# Nanobody swaps against a Paraburkholderia arsenate reductase

Target, arsenate reductase from Paraburkholderia: MITIYHNPRCSKSRAACELITTTYNSTNEATEIVEYLKHPLTVEQLKQLNAQLGCTVHEMIRDTEAEYKELQLSDLALTDTQLYEALANHPILLQRPIVVRNGRAVIGRPPENVAALFA

Starting nanobody, numbered sequentially rather than by an antibody scheme: QVQLVESGGGLVQPGGSLRLSCAASGFTLDTPVMGWYRQAPGKQRELVARFYDDDLTNYADSVKGRFTISGDNAKNTVYLQMNSLKPEDTAVYYCNAIEFTGSGTLEAYYYWGQGTQVTVSS

Backbone model:
Amino acid sequence: MITIYHNPRCSKSRAACELITTTYNSTNEATEIVEYLKHPLTVEQLKQLNAQLGCTVHEMIRDTEAEYKELQLSDLALTDTQLYEALANHPILLQRPIVVRNGRAVIGRPPENVAALFA
Amino acid sequence: QVQLVESGGGLVQPGGSLRLSCAASGFTLDTPVMGWYRQAPGKQRELVARFYDDDLTNYADSVKGRFTISGDNAKNTVYLQMNSLKPEDTAVYYCNAIEFTGSGTLEAYYYWGQGTQVTVSS
Repeated sequence: MITIYHNPRCSKSRAACELITTTYNSTNEATEIVEYLKHPLTVEQLKQLNAQLGCTVHEMIRDTEAEYKELQLSDLALTDTQLYEALANHPILLQRPIVVRNGRAVIGRPPENVAALFA
Repeated sequence: QVQLVESGGGLVQPGGSLRLSCAASGFTLDTPVMGWYRQAPGKQRELVARFYDDDLTNYADSVKGRFTISGDNAKNTVYLQMNSLKPEDTAVYYCNAIEFTGSGTLEAYYYWGQGTQVTVSS
């Protein structure tokens, strides 16, 4: 199962979809698109996604969004739980695209990072 | 019904320039990925350029530095500026769009224009 956390307005997200369909998913493994802006992830789902990424919670957060500044998410005193709550309540903050395969995940920035899931 | 309409082809001398345009409509999912392919007589169709946005594009090696793709995702329009044209660039140029499902299984839907002839005569 290949899961893609997708924003169709994001060019890197669209590029990741193209690379999967044209290049990486040669065996036609089952796929699932998650439009996380319409169906926000819960804190529990975000924790699971972070474990699959193997990164800091900060690396999952888009610091270019207005909500990042408004919620003062650069504050190093914030706990991971507080950061997950911010992501769950403000899904625009989630970095995209994120692709998950066989319990491993990558952030497709650049989109070619997705290749690591098929190595 | 998705429609792609190409324009701007024609006859040009070597070293000349042409600008291709493709206007698309009828997409029901989200913003497509658009680009240009070409097919010379007796050859297979090949990718020329792909447009994702202003800072994310891709080119075939044979056209890098000579061709520039640009576009407007809000209008579903792409352009191909072709400079320093060579006889080898003679082909039918096809606008292409790929639309992806926004939820459920990832599926790609491919759409093609009718093609526009570019002829570079020596």

All structures here are computed, as is every verdict on whether a swap helps, harms or spares binding; nothing was measured.

## CDR3 and CDR2 at the target's strands and helix

Trial 1, T105V + Y110D, is predicted to weaken binding relative to the starting design. In CDR3, T105 only grazes target T31, and Y110 brushes target T21 and T22. The variant cannot be placed reliably on the target, which these faint contacts do little to explain.

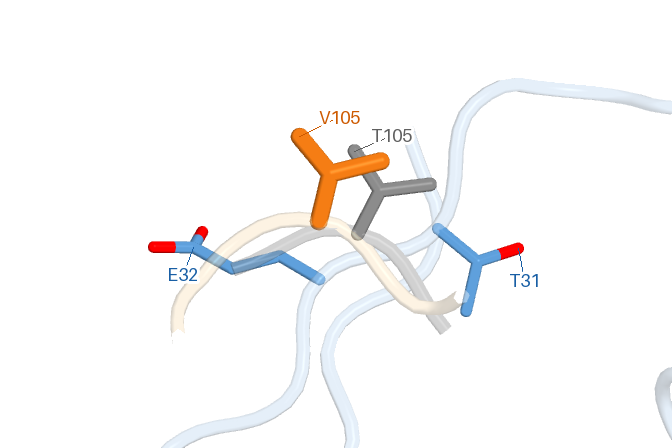
Binder T105V near target T31 and E32, with the old side chain gray, the new one orange and target residues blue. Each close-up shows one of several predicted models, with close polar atoms joined by dashes; a bond that most other predictions lack is treated as absent in the text.

Trial 2, F100I + G104I, is far inferior by the score. F100 lies against target helix residues C17, E18 and T21, while G104 forms a backbone hydrogen bond with target strand residue I33. No dependable pose emerges afterward. Losing the ring's broad surface or glycine's flexibility could be responsible.

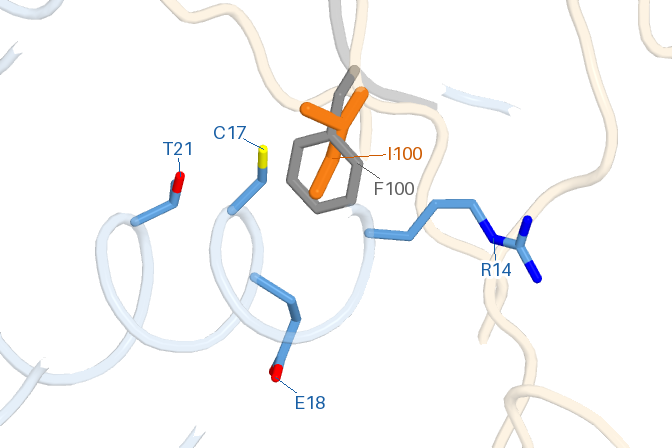
Binder F100I beside target R14, C17, E18 and T21.

In trial 3, S103M is predicted to weaken binding. The CDR3 serine just reaches target I33, whereas methionine finds no lasting partner, so its greasy side chain probably stays exposed.

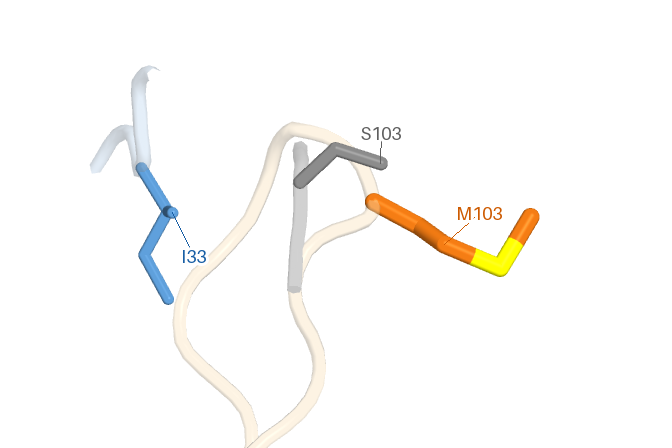
Binder S103M near target I33.

Trial 4 brings D53N + T101F, and predicted binding weakens sharply. D53 in CDR2 rests against target S11 and hydrogen-bonds to it; T101 in CDR3 skims target I33. The variant's placement is uncertain, perhaps through lost charge or added bulk. The starting design remains the current lead.

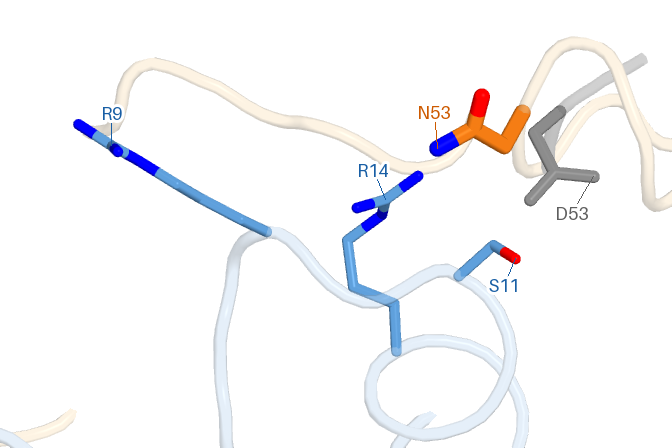
Binder D53N with target R9, S11 and R14.

## CDR1 and the neighboring loops

Trial 5, L29E + D30Y, is predicted to strengthen binding greatly. Position 29 has no consistent target contact before or after. D30 leans on target P8 but puts a negative charge near target E35. Tyrosine keeps the P8 contact, lies against E35 and hydrogen-bonds to it. Trading repulsion for a bond is the likely benefit, though the swaps come together. Both enter the current lead.

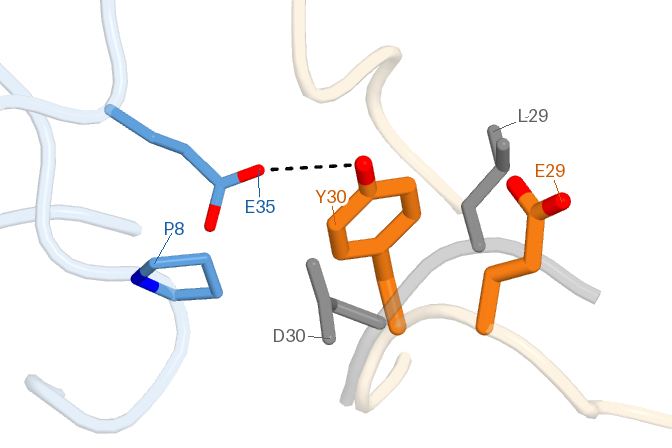
Binder D30Y and L29E, with target P8 and E35.

Trial 6, R50K + A108Q, scores as far inferior to the current lead. In CDR2, lysine retains arginine's salt bridge to target E18. In CDR3, glutamine touches target T21 as alanine does and adds a hydrogen bond. The contacts do not account for the drop.

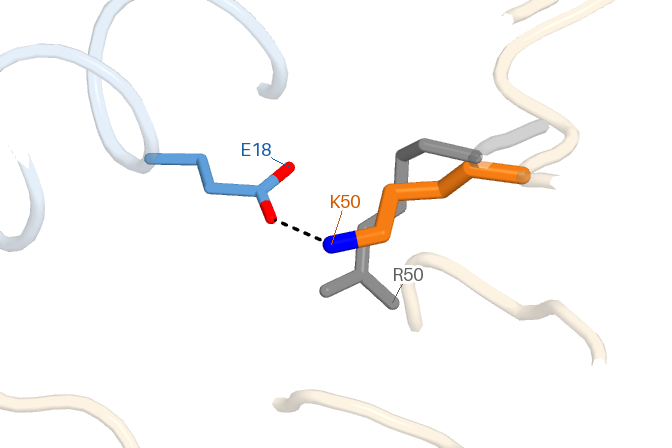
Binder R50K beside target E18.

With G104S + L106F in trial 7, binding is predicted to weaken. Serine loses glycine's backbone bond to target I33 and merely brushes target E32. Phenylalanine keeps leucine's contacts with target C17, T31 and I33, but trades I20 and T21 for I4 and E32. Binder I98 also leaves target E18. CDR3 may sit less well despite new contacts elsewhere.

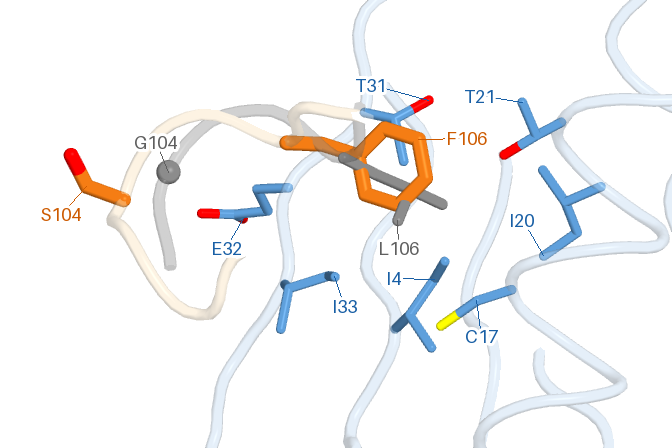
Binder L106F and G104S among target I4, C17, I20, T21, T31, E32 and I33.

Trial 8, P32F, leaves predicted binding about the same. The CDR1 proline has no regular partner, while phenylalanine hydrogen-bonds through its backbone to target R14. Binder E29 gains a salt bridge to target R9, but binder Y30 loses its P8 contact and E35 bond. These shifts may cancel, and the swap is not kept.

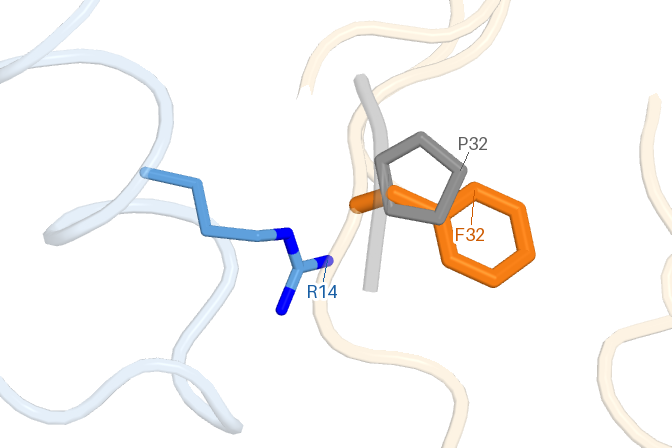
Binder P32F beside target R14.

In trial 9, Y30D + L56F is far inferior by the score. Y30D removes the tyrosine that engages target P8 and E35, while L56F enlarges a CDR2 residue lying against target S11 and K12. The complex has no trustworthy pose. Renewed repulsion from E35 is a plausible cause, though neither swap is tested alone.

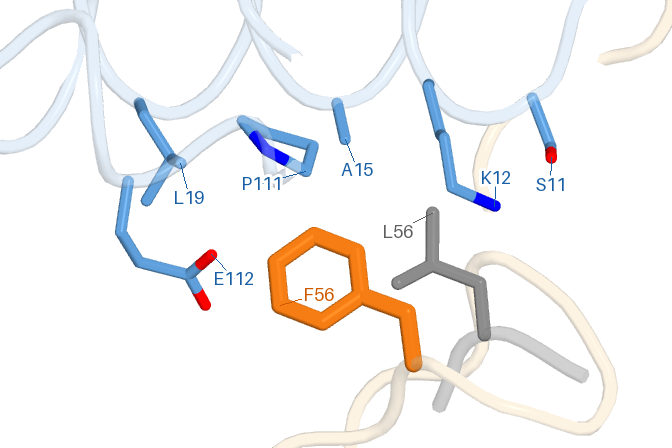
Binder L56F with target S11, K12, A15, L19, P111 and E112.

## The helix face around target E18

Trial 10, I98L + T105S, is predicted to weaken binding. Leucine in CDR3 meets target E18 much as isoleucine does, and serine, like threonine, only skims the target strand. Binder R50 loses its close fit against E18, while binder E29 gains a salt bridge to target K38. No clear cause stands out.

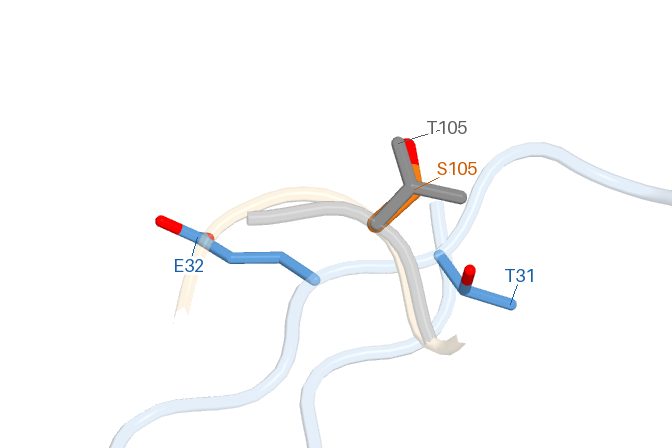
Binder T105S near target T31 and E32.

Trial 11, I98V, is superior by the score and becomes the current lead. The shorter valine hardly reaches target E18, and binder R50 again loses its close fit there. The contacts do not explain the gain, although less hydrophobic bulk beside a charged glutamate might help.

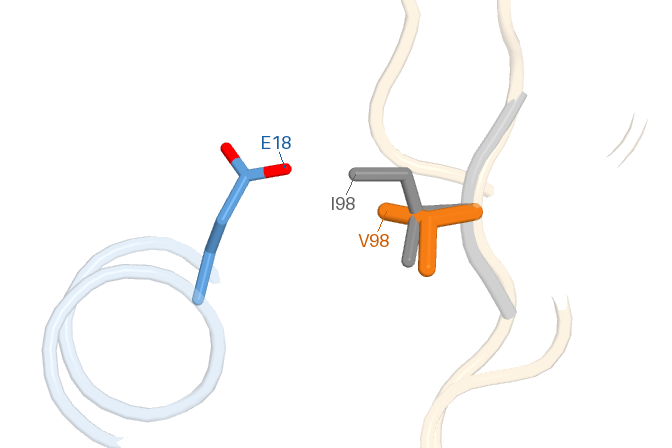
Binder I98V near target E18.

For trial 12, L56F + F100Y, the prediction is stronger binding. Position 56 moves from target S11 and K12 to A15, L19, P111 and E112, a largely nonpolar patch suited to a ring. Y100 keeps phenylalanine's contacts with target C17 and E18, reaches T21 and hydrogen-bonds to E18. Binder D53 gains a hydrogen bond to target S11 and a salt bridge to K12, while binder Y52 and L106 shed some contacts.

Both swaps join the current lead and share the credit. Since L56F also appears in trial 9, Y30D now looks the likelier culprit there.

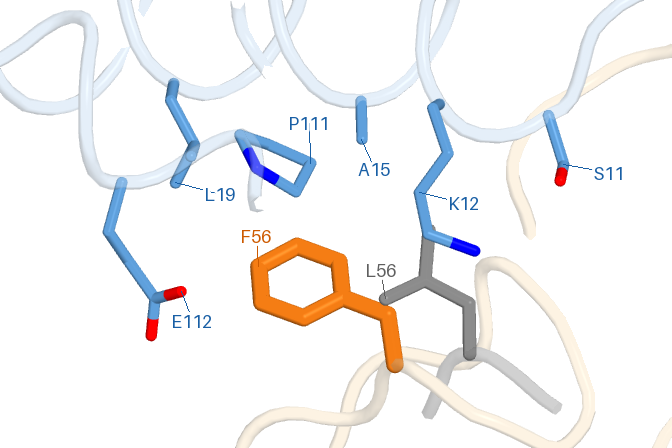
Binder L56F among target S11, K12, A15, L19, P111 and E112.

## Polar contacts across the three loops

Trial 13, D53E + G104V, is predicted to weaken binding greatly. Glutamate keeps aspartate's bonds to target S11 and K12, and valine keeps the backbone bond to target I33. Binder F56 slips off target L19, but that seems too little to explain the loss. Strain from the larger side chains is possible.

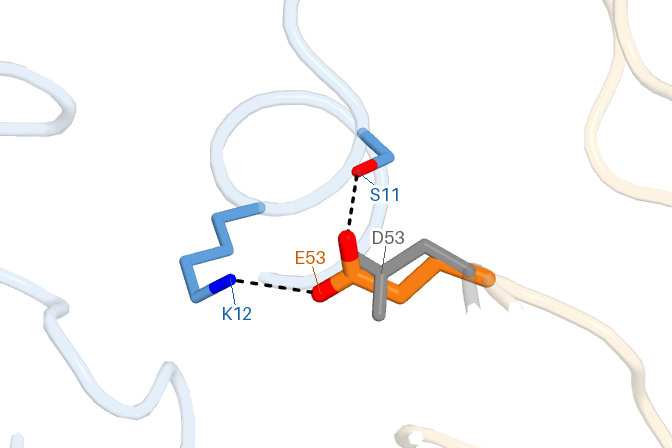
Binder D53E beside target S11 and K12.

Trial 14, Y30E, is inferior by the score. The contact with target P8 and the hydrogen bond to target E35 disappear, leaving two acids close together. This lone swap supports the idea that the site prefers tyrosine to a negative charge.

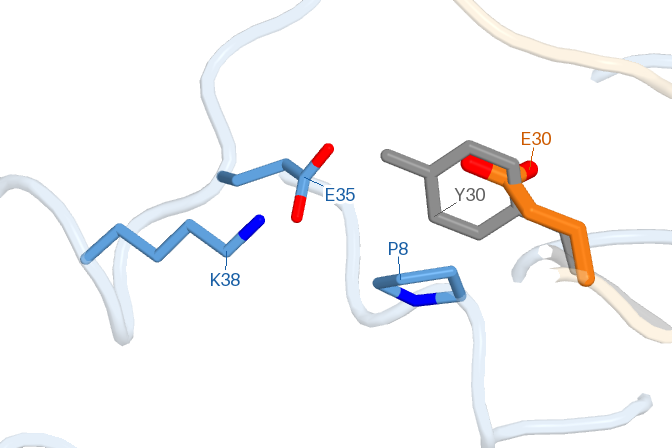
Binder Y30E with target P8, E35 and K38.

In trial 15, N58Y + Y100L weakens predicted binding substantially. N58 in CDR2 grazes target L19, and its replacement finds no stable partner. L100 touches target R14, C17 and E18 but gives up T21 and the hydrogen bond to E18. Together with trial 2, this suggests that position 100 prefers a ring, though both trials carry a second swap.

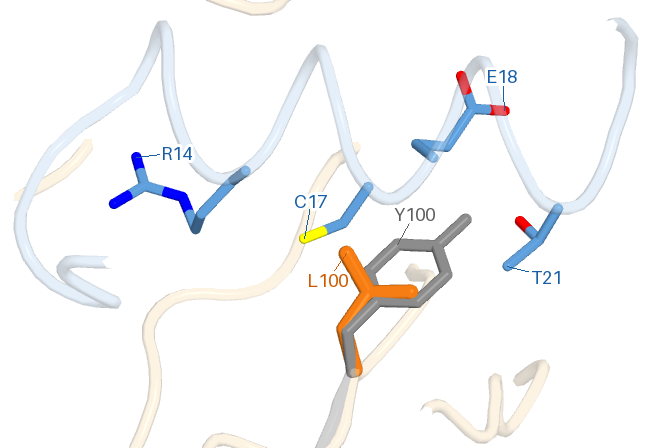
Binder Y100L against target R14, C17, E18 and T21.

Trial 16, R50M + D53L, comes out far inferior by the score. The swaps remove the CDR2 charges that pair with target E18 and K12, along with the side chain that hydrogen-bonds to target S11. No reliable pose remains, plausibly because nonpolar side chains cannot satisfy those partners.

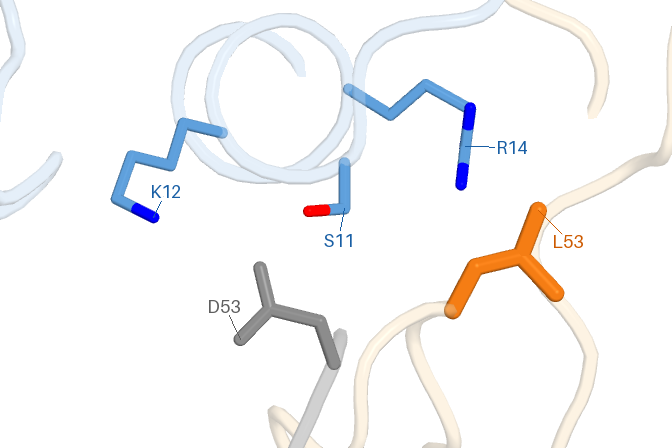
Binder D53L near target S11, K12 and R14.

## The whole interface

The best design overall carries L29E + D30Y + L56F + I98V + F100Y. It has a confidently modelled interface and is predicted to bind far more strongly than the start.

Final nanobody: QVQLVESGGGLVQPGGSLRLSCAASGFTEYTPVMGWYRQAPGKQRELVARFYDDDFTNYADSVKGRFTISGDNAKNTVYLQMNSLKPEDTAVYYCNAVEYTGSGTLEAYYYWGQGTQVTVSS

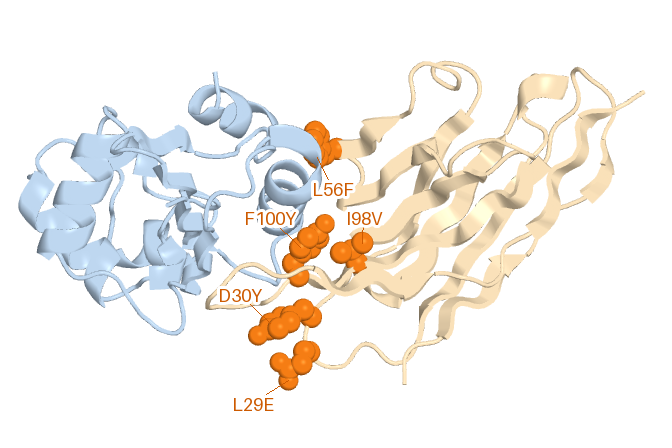
The final complex, with the target pale blue, the binder pale orange and side chains that differ from the start as orange spheres.

The predictions favor a binder that surrounds target E18 with polar partners: R50 for a salt bridge, and Y52 and Y100 for hydrogen bonds and ring contacts, with a modest valine nearby at 98. Along the same helix, binder D53 pairs with target S11 and K12, binder T31 and V33 rest against target R14, and binder F56 covers the patch around target A15, L19 and P111.

On the strand side, they favor tyrosine at binder position 30, meeting target P8 and E35. Binder G104 and L106 bond backbone to backbone with target I33 and T31, with leucine also contacting target C17.

The clearest things to avoid are an acid at binder position 30 and methionine at 103. Paired swaps also argue, less firmly, against aliphatic residues at 100, anything larger than glycine at 104, and replacing R50 or D53, even with the same charge.